The starting design is an antibody Fv that sits against a DUF4265 domain-containing protein, its heavy chain mostly over strands and loops and its light chain along a helix. Nothing here is measured: every structure and effect on binding is a model's prediction.

Target: MKKIFFKLTIKDGYPPVSEESIWGDKVEDNIFKIKNIPFYTKDVSFDDTVSVIEKNENLYYKKTVKSSGNSTIRVIFFSEEEIDECISHFEEMGCDYEKFSSNFISINIPITLNIEIVLNYLEYLSSKEIADYEYGKISQ

Starting design: VH: EVKLLESGGGLVKPGGSLKLSCTASGIILSFSITSWVRQIPEKRLEWVASIMLTGYTYYPDSVAGRFTISRDNVRNILYLQMSSLRSEDTALYYCARGRLLSYWGQGTLVTVSS VL: DIVMTQAAFSNPVTLGTSASISCRSTKSVVDPRGLLNLYWYLQKPGQSPQLLIYQVSNRFSGVPNRFSSSGSGTDFTLRISRVEAEDVGVYYCAQRDGESITFGGGTKLEIK

Structure prediction before any mutation:
């Protein structure tokens, strides 16, 4: 696997970083499949196929050449007490997740899972002040 | 108990600038999407800015390029920097917390008048 | 652009009877990308708005079960059974479309 760098547009100091590195598997020359769940970029989701440009031995995102149909959502928890139960629930639905920090995660919603089910649960968590959430790339 | 308190409103001339603050207690602002919503007194509500969990910002066309939302995570303060103010920006400005806009402050009045 | 339409006033109701408040959107809230993103808020006299309903039909924490909401597509109704004096205020519907939020003009609940 190789790192692919995604430029992030910073507006008024946000996001706090100018680029994000994401793992990709080579499919063919300058074509990679995304192999981890993005946290900042809204350009791609897990298993998207992308083209890249090599510059100074680094690979930079150029464009998505095939969408997986997967969606990405960021979820922050107000406390650590509910995290394990909520993550188990996401996994039971069929989502995958990656932790950015102890209370901040990114989830992958596969194309085969109705996103409404996941969104209903996220809205519930927000209504109970357990978590809040933000869209990444939404494909459905 | 969660409390949101807006401040920094006042009278300003058209074309002027003003910076609003929203202080929060009982919550950590960076654990929520936070927004500014304005209201012409006893009339419609209008969303004017949001800052996301990751720090991305969003604005309606009516204020894009003139208003800037920002957050000081150390001091737990949300800001709205307003510039190129117009008479139609006269309103009561609320800060609101969460994707559901589930908690609102009391508002701070901005009057744009020559 | 999304426009959310509400009548400025409800039909006046007698305390203890039912009230209905309508909301119409120019864009369906059942869009697959952000389905069921219709919300209701109450602003009581002299107060800030408070969330009543999220996702068309779900009551927010602490909201009495005499509040209910239904609808589909572009047409939605908030119903208040057994209206109480504390229900007086302005009711706003709102639609989220991605990261953008649009409010209706508000409907003032009147009691006979």
């Amino acid at each position: 696997m190789k790192k692919i760098f995604f430029k992030l547009t910073i507006k008024d100091g946000y996001p706090p970083v100018s680029e994000e590195s994401i793992w990709g598997d080579k499919v063919e020359d300058n074509i990679f499949k995304i192999k981890n769940i993005p946290f900042y970029t809204k350009d791609v989701s897990f298993d998207d196929t992308v083209s890249v440009i090599e510059k100074n031995e680094n690979l930079y995102y150029k464009k998505t050449v095939k969408s997986s149909g997967n969606s990405t959502i960021r979820v922050i928890f107000f406390s650590e007490e509910e995290i394990d139960e909520c993550i188990s629930h996401f996994e039971e639905m069929g989502c995958d997740y990656e932790k950015f920090s102890s209370n901040f995660i990114s989830i992958n919603i596969p194309i085969t899972l109705n996103i409404e089910i996941v969104l209903n649960y996220l809205e519930y968590l927000s209504s109970k002040e357990i978590a809040d959430y933000e869209y990444g790339k939404i494909s459905q | 108990e969660v409390k949101l308190l807006e401040s920094g409103g006042g009278l300003v001339k058209p074309g002027g600038s003003l910076k609003l603050s929203c202080t929060a207690s009982g919550i950590i602002l960076s654990f929520s999407i936070t927004s500014w919503v304005r209201q012409i007194p006893e009339k419609r509500l209008e969303w004017v800015a949001s800052i996301m969990l990751t720090g991305y910002t969003y604005y309606p066309d009516s204020v894009a390029g003139r208003f800037t939302i920002s957050r000081d995570n150390v001091r737990n303060i949300l800001y709205l920097q307003m510039s190129s103010l117009r008479s139609e920006d006269t309103a009561l400005y609320y800060c609101a917390r969460g994707r559901l806009l589930s908690y609102w402050g009391q508002g701070t009045l901005v009057t744009v008048s020559s | 652009d999304i426009v959310m339409t509400q009548a400025a006033f409800s039909n006046p109701v007698t305390l203890g009877t039912s009230a209905s408040i309508s909301c119409r959107s120019t864009k369906s809230v059942v869009d697959p990308r952000g389905l069921l993103n219709l919300y209701w808020y109450l602003q009581k006299p002299g107060q800030s708005p408070q969330l009543l309903i999220y996702q068309v039909s779900n009551r927010f924490s602490g909201v009495p079960n005499r509040f209910s909401s239904s609808g589909s597509g572009t047409d939605f109704t908030l119903r208040i059974s057994r209206v109480e004096a504390e229900d007086v205020g302005v009711y706003y519907c709102a639609q989220r479309d991605g990261e953008s939020i649009t409010f209706g003009g508000g409907t003032k609940l009147e009691i006979k």

Numbering runs sequentially along each chain rather than by an antibody scheme. Heavy-chain Leu53 and Thr54 hydrogen-bond to target Glu134, and heavy-chain Arg99 meets the same strand. Light-chain Tyr39, Tyr54 and Gln55 bond to the target helix at Glu123, Ser127 and Asn120, respectively. Each mutant is made from the best design so far, called the template, and compared with it.

Would changing heavy-chain arginine 99 to phenylalanine and light-chain glutamine 55 to histidine disrupt binding? Yes, predicted binding is severely disrupted. In the template, the arginine bonds to target Asp132 and Tyr133 and lies against Tyr135, while the glutamine bonds to target Asn120. The mutant cannot be placed reliably, and neither edit can be blamed alone.

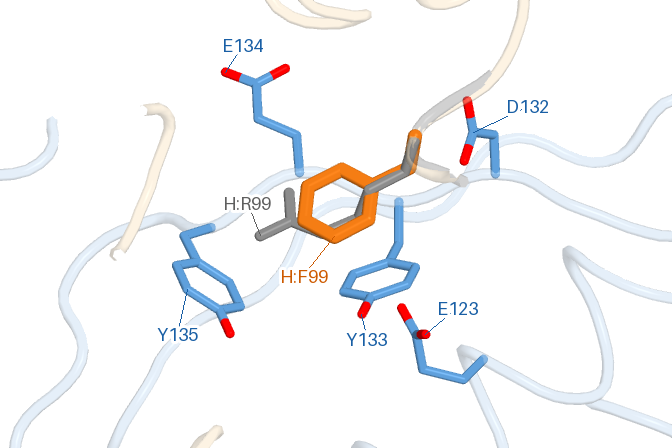
Heavy-chain arginine 99 (gray) to phenylalanine (orange), overlaid on the template's pose, with target Asp132, Tyr133 and Tyr135 (blue). These views use one predicted model apiece and draw its polar contacts as dashes; the description keeps to bonds found in a majority of the models.

Up, down or flat: how does heavy-chain arginine 99 to leucine affect binding? Down, and sharply, in the prediction. No dependable pose emerges. A branched, oily side chain may fit poorly where the slender arginine runs between target tyrosines and acidic residues.

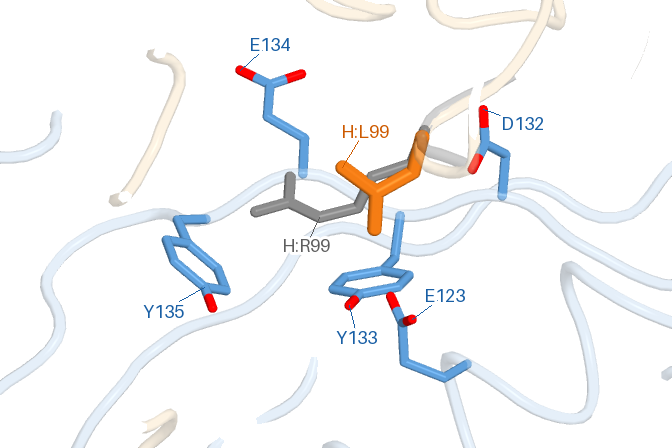
Heavy-chain arginine 99 to leucine, overlaid on the template's pose near target Tyr133 and Tyr135.

Would ordering heavy-chain phenylalanine 31 to asparagine with heavy-chain leucine 100 to glutamine give a better binder? Yes, a better one is predicted, and it becomes the template. The asparagine keeps the ring's contacts with target Ile76 and Phe78. The glutamine still rests on target Ser126 and Ser127, and adds hydrogen bonds to Glu123 and to the backbone of Glu123 and Ser127. An amide plausibly suits this polar helix better than leucine, though the edits are not tested separately.

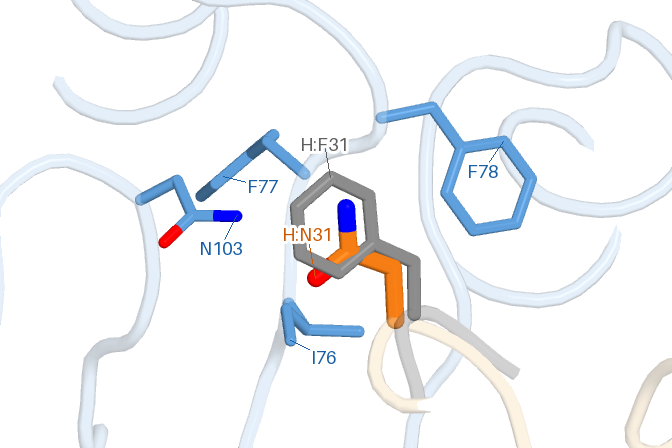
Heavy-chain phenylalanine 31 to asparagine, with target Ile76, Phe78 and Asn103.

After heavy-chain threonine 54 to phenylalanine, does the binder attach better? No, it is predicted to attach far less well. The threonine nestles among target Phe39, Tyr40 and Arg74, bonding to Glu134 through both backbone and side chain. The mutant's placement is uncertain, but phenylalanine lacks the hydroxyl and is probably too large.

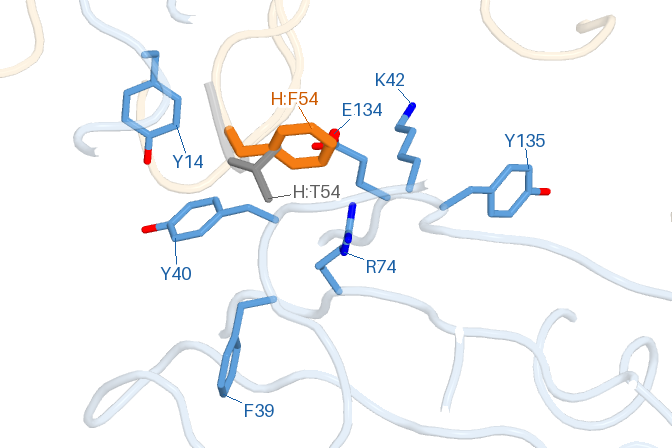
Heavy-chain threonine 54 to phenylalanine, with target Phe39, Tyr40, Arg74 and Glu134.

Is heavy-chain asparagine 31 to valine with light-chain arginine 33 to tryptophan a neutral change? No, it is predicted to be detrimental. The valine keeps target Ile76 but loses Phe78. The tryptophan adds target Ile115 and Tyr135 to the arginine's Ile138 and Gln140, while light-chain Glu99 loses its salt bridge to target Lys42. The losses may outweigh the extra packing.

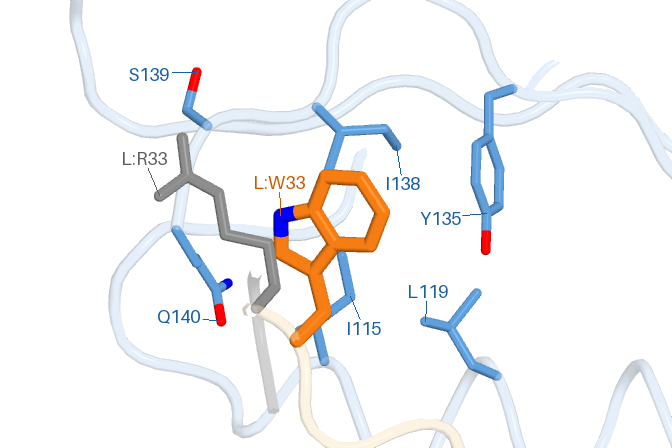
Light-chain arginine 33 to tryptophan, with target Ile115, Tyr135, Ile138 and Gln140.

Would heavy-chain tyrosine 56 to leucine disrupt binding? Yes, modelled binding suffers badly. Leucine leans on target Lys42 but cannot replace the tyrosine's hydrogen bond to the backbone of target Tyr40. Heavy-chain Ile51 and Leu53 also lose touch with target Tyr14 and Asp132, respectively, suggesting that the tyrosine helps seat its loop.

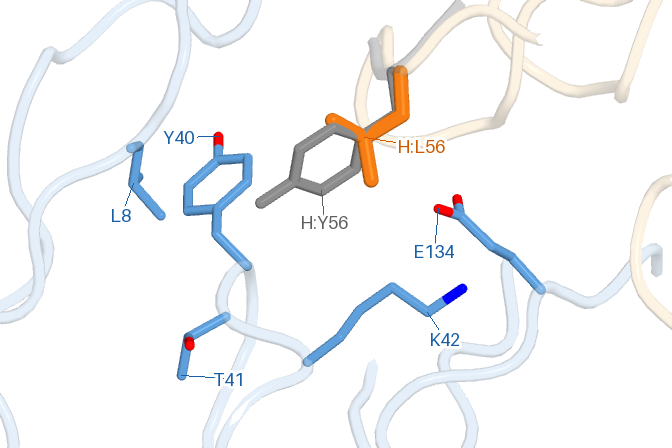
Heavy-chain tyrosine 56 to leucine, with target Tyr40 and Lys42.

Does binding go up, down or stay flat with heavy-chain serine 32 to aspartate and light-chain arginine 33 to serine? Far down, by prediction. The original serine touches target Phe78, and the arginine target Ile138 and Gln140. A charge beside that phenylalanine could be costly, but with paired edits and no trustworthy pose, the cause stays open.

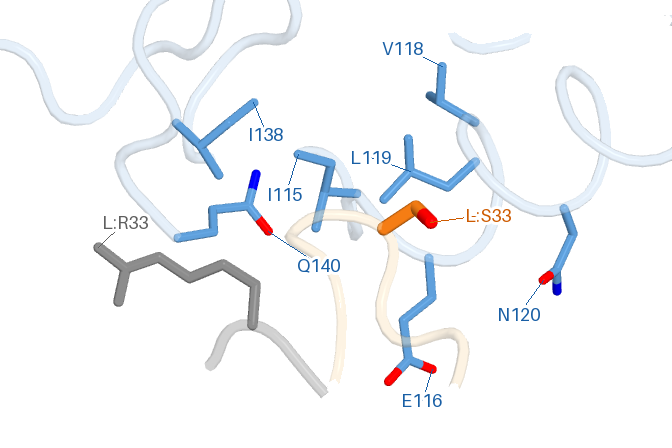
Light-chain arginine 33 to serine, overlaid on the template's pose near target Ile138 and Gln140.

Would heavy-chain arginine 99 to phenylalanine alone give a better binder? No, a much worse one is expected. The arginine holds target Asp132 through its backbone and lies against Tyr133 and Tyr135, whereas the mutant finds no convincing position. Phenylalanine thus appears harmful here even without a light-chain edit.

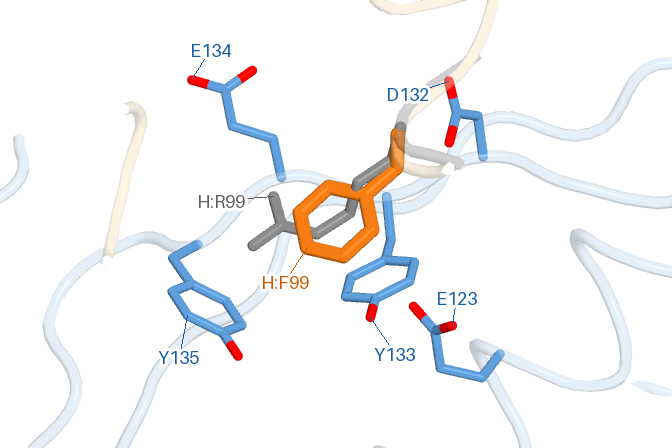
Heavy-chain arginine 99 to phenylalanine, overlaid on the template's pose near target Asp132, Tyr133 and Tyr135.

Does the binder attach better after heavy-chain threonine 57 to isoleucine? Yes, it is predicted to, and this mutant becomes the template. Threonine only grazes target Lys11, while isoleucine settles against Lys11, Asp12 and Tyr14. Heavy-chain Tyr59 gains a hydrogen bond to target Asp12, although light-chain Arg33 leaves target Gln140. The larger nonpolar side chain probably covers this target loop more fully.

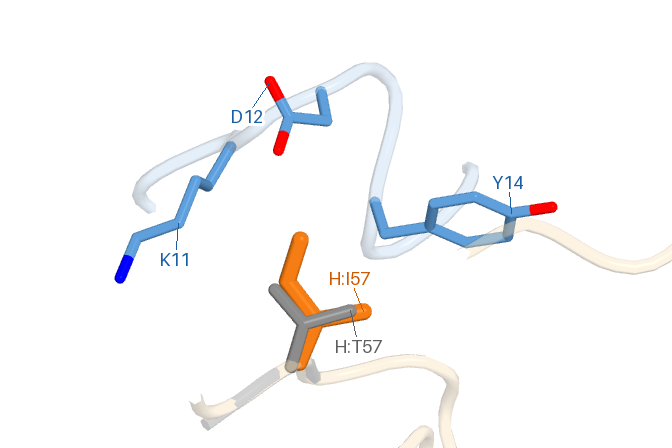
Heavy-chain threonine 57 to isoleucine, with target Lys11, Asp12 and Tyr14.

Is heavy-chain arginine 97 to asparagine with light-chain tyrosine 54 to arginine neutral for binding? No, the computed effect is strongly detrimental. In the template, the arginine touches target Phe78, and the tyrosine covers target Glu123 and Ser127, bonding to the latter. The mutant has no reliable pose to show which replacement matters more.

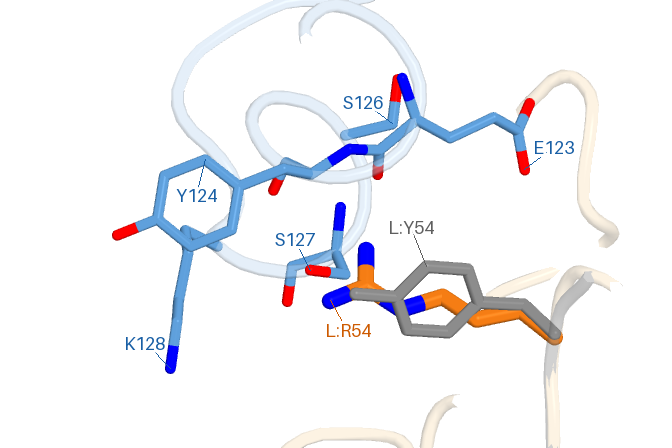
Light-chain tyrosine 54 to arginine, overlaid on the template's pose near target Glu123 and Ser127.

Would heavy-chain isoleucine 51 to leucine with heavy-chain arginine 99 to lysine disrupt binding? No, predicted binding looks undisturbed, and the template stays. Leucine firms up a glancing contact with target Tyr14. Lysine keeps the backbone bond to target Asp132 and still touches Tyr133, but gives up the Tyr133 hydrogen bond and the Tyr135 contact. Those losses may be minor, or offset by the leucine.

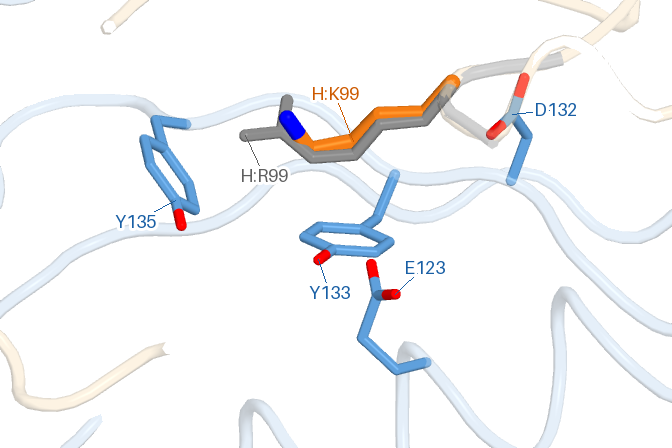
Heavy-chain arginine 99 to lysine, with target Asp132, Tyr133 and Tyr135.

Up, down or flat: what do heavy-chain threonine 34 to valine and light-chain aspartate 31 to proline do to binding? Up, in the prediction, and both edits join the template. Neither original residue steadily touches the target; afterward, the valine remains apart and the proline merely brushes target Gln140. Elsewhere, heavy-chain Arg99 gains a bond to the backbone of target Tyr133, while heavy-chain Ile33 loses one to target Asp132. These contacts do not clearly explain the gain, which might come from altered loop shape.

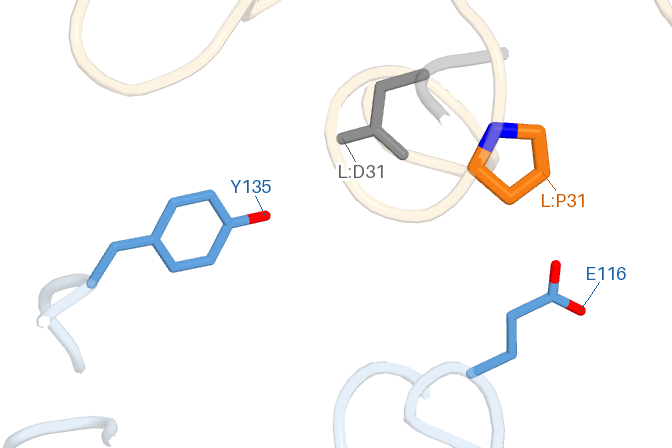
Light-chain aspartate 31 to proline, with target Glu116 and Tyr135.

Would ordering heavy-chain isoleucine 33 to lysine with heavy-chain tyrosine 56 to isoleucine give a better binder? No, a far worse one is predicted. The original isoleucine skims target Asp132 and Tyr133, while the tyrosine bonds to target Tyr40's backbone and touches Lys42. The new contacts are uncertain. Losing the tyrosine's bond would fit the earlier leucine result, but the lysine may also contribute.

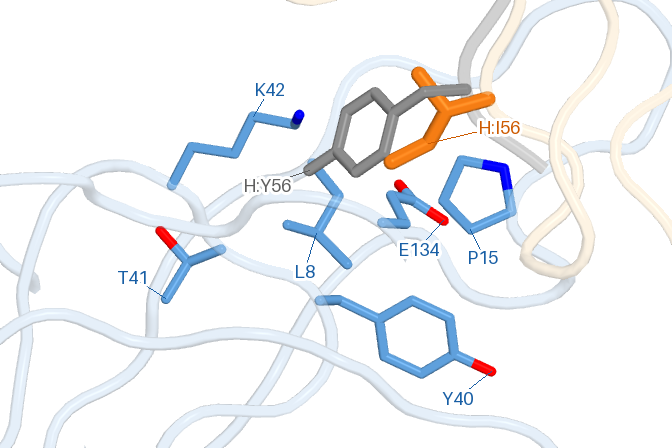
Heavy-chain tyrosine 56 to isoleucine, overlaid on the template's pose near target Tyr40 and Lys42.

After heavy-chain arginine 99 to glycine, does the binder attach better? No, it is modelled to attach about as before, so the template stays. Glycine loses the contacts with target Tyr133 and Tyr135 yet keeps the backbone bond to Asp132. The arginine side chain therefore seems dispensable, suggesting that phenylalanine and leucine fail by introducing ill-fitting bulk.

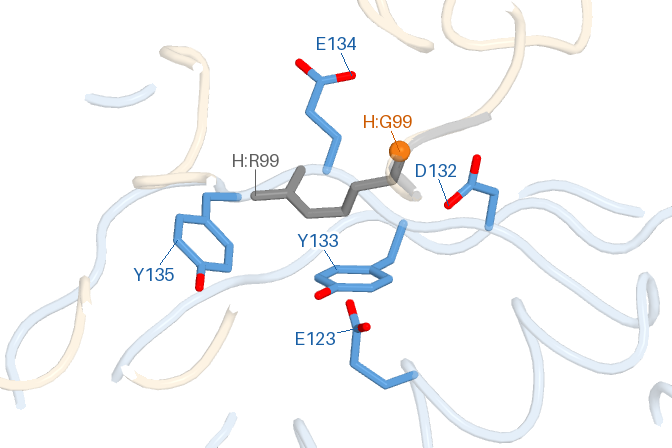
Heavy-chain arginine 99 to glycine, with target Asp132, Tyr133 and Tyr135.

Is heavy-chain arginine 99 to tyrosine a neutral change? No, it is predicted to be very detrimental. Tyrosine keeps the backbone bond to target Asp132 and touches Tyr133, but loses the bond to Tyr133's backbone and the Tyr135 contact. Glycine loses those too, so they cannot explain the drop alone. Heavy-chain Gln100 also stops resting on target Ser127, hinting that the ring disturbs its neighbours.

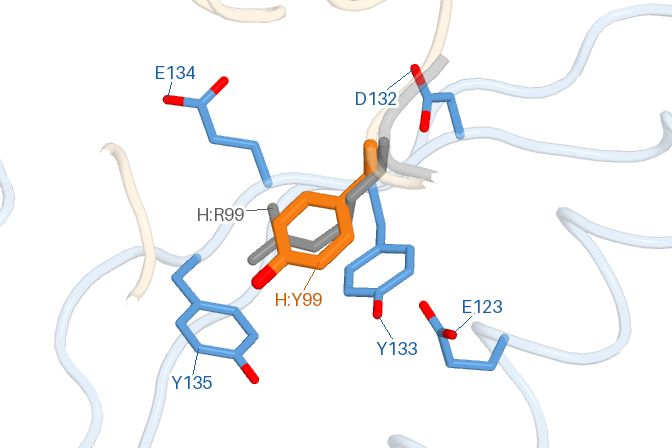
Heavy-chain arginine 99 to tyrosine, with target Glu123, Asp132, Tyr133 and Tyr135.

Would heavy-chain leucine 53 to tryptophan with heavy-chain tyrosine 103 to methionine disrupt binding? No, computed binding is about the same, and the template is retained. Tryptophan extends the leucine's footprint to target Arg74, Val75 and Asp132 but loses its backbone bond to Glu134. Methionine touches target Glu129 as the tyrosine does. Heavy-chain Thr54 trades target Phe39 and Arg74 for Phe104, so gains and losses may cancel.

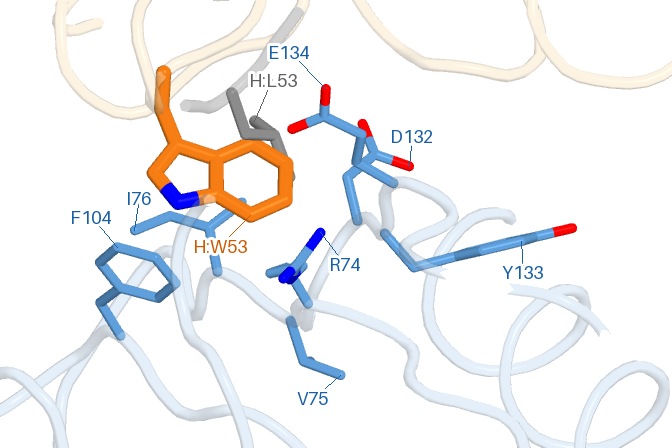
Heavy-chain leucine 53 to tryptophan, with target Arg74, Ile76, Phe104 and Glu134.

Does binding go up, down or stay flat with heavy-chain tyrosine 103 to histidine and light-chain tyrosine 54 to lysine? Down, according to the prediction. Histidine turns a contact with target Glu129 into a hydrogen bond. Lysine still touches target Ser127 but loses the bond to it and the contact with Glu123, and heavy-chain Gln100 also lets go of target Ser127. A looser hold on the helix is a plausible cause, though neither edit is isolated.

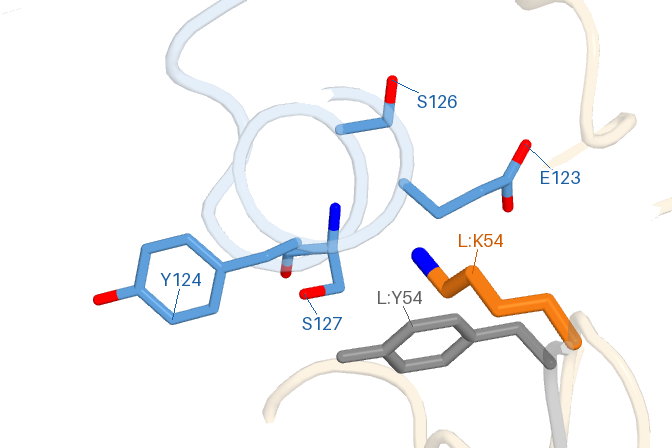
Light-chain tyrosine 54 to lysine, with target Glu123 and Ser127.

The best design overall carries heavy-chain phenylalanine 31 to asparagine, threonine 34 to valine, threonine 57 to isoleucine and leucine 100 to glutamine, plus light-chain aspartate 31 to proline. It is predicted to bind far better than the start, with a confidently modelled interface.

Final design: VH: EVKLLESGGGLVKPGGSLKLSCTASGIILSNSIVSWVRQIPEKRLEWVASIMLTGYIYYPDSVAGRFTISRDNVRNILYLQMSSLRSEDTALYYCARGRQLSYWGQGTLVTVSS VL: DIVMTQAAFSNPVTLGTSASISCRSTKSVVPPRGLLNLYWYLQKPGQSPQLLIYQVSNRFSGVPNRFSSSGSGTDFTLRISRVEAEDVGVYYCAQRDGESITFGGGTKLEIK

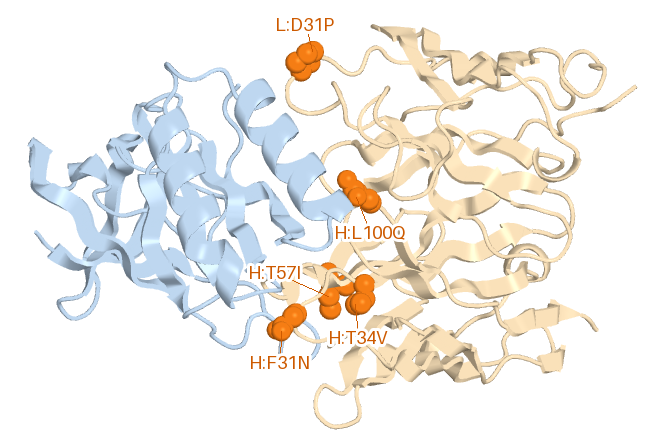
The final complex, with the target pale blue, the binder pale orange and side chains that differ from the start as orange spheres.

The predictions favor a binder that holds the target strand from Asp132 to Tyr135 together with the surrounding loops and helix. On the heavy chain, that means a small hydroxyl-bearing residue at 54 for target Glu134, tyrosine at 56 for target Tyr40's backbone, and a nonpolar isoleucine at 57 beside target Lys11. Heavy-chain position 53 appears to accept leucine or tryptophan over target Ile76 and Phe104. Heavy-chain position 99 bonds to target Asp132 through its backbone and tolerates arginine, glycine and, in a paired edit, lysine.

Along the target helix, the favored designs offer Glu123 and Ser127 hydrogen-bonding partners, notably heavy-chain Gln100 and light-chain Tyr54, although that evidence comes from paired edits. The predictions argue against leucine or aromatic rings at heavy-chain 99, phenylalanine at heavy-chain 54, and aliphatic replacements for heavy-chain Tyr56.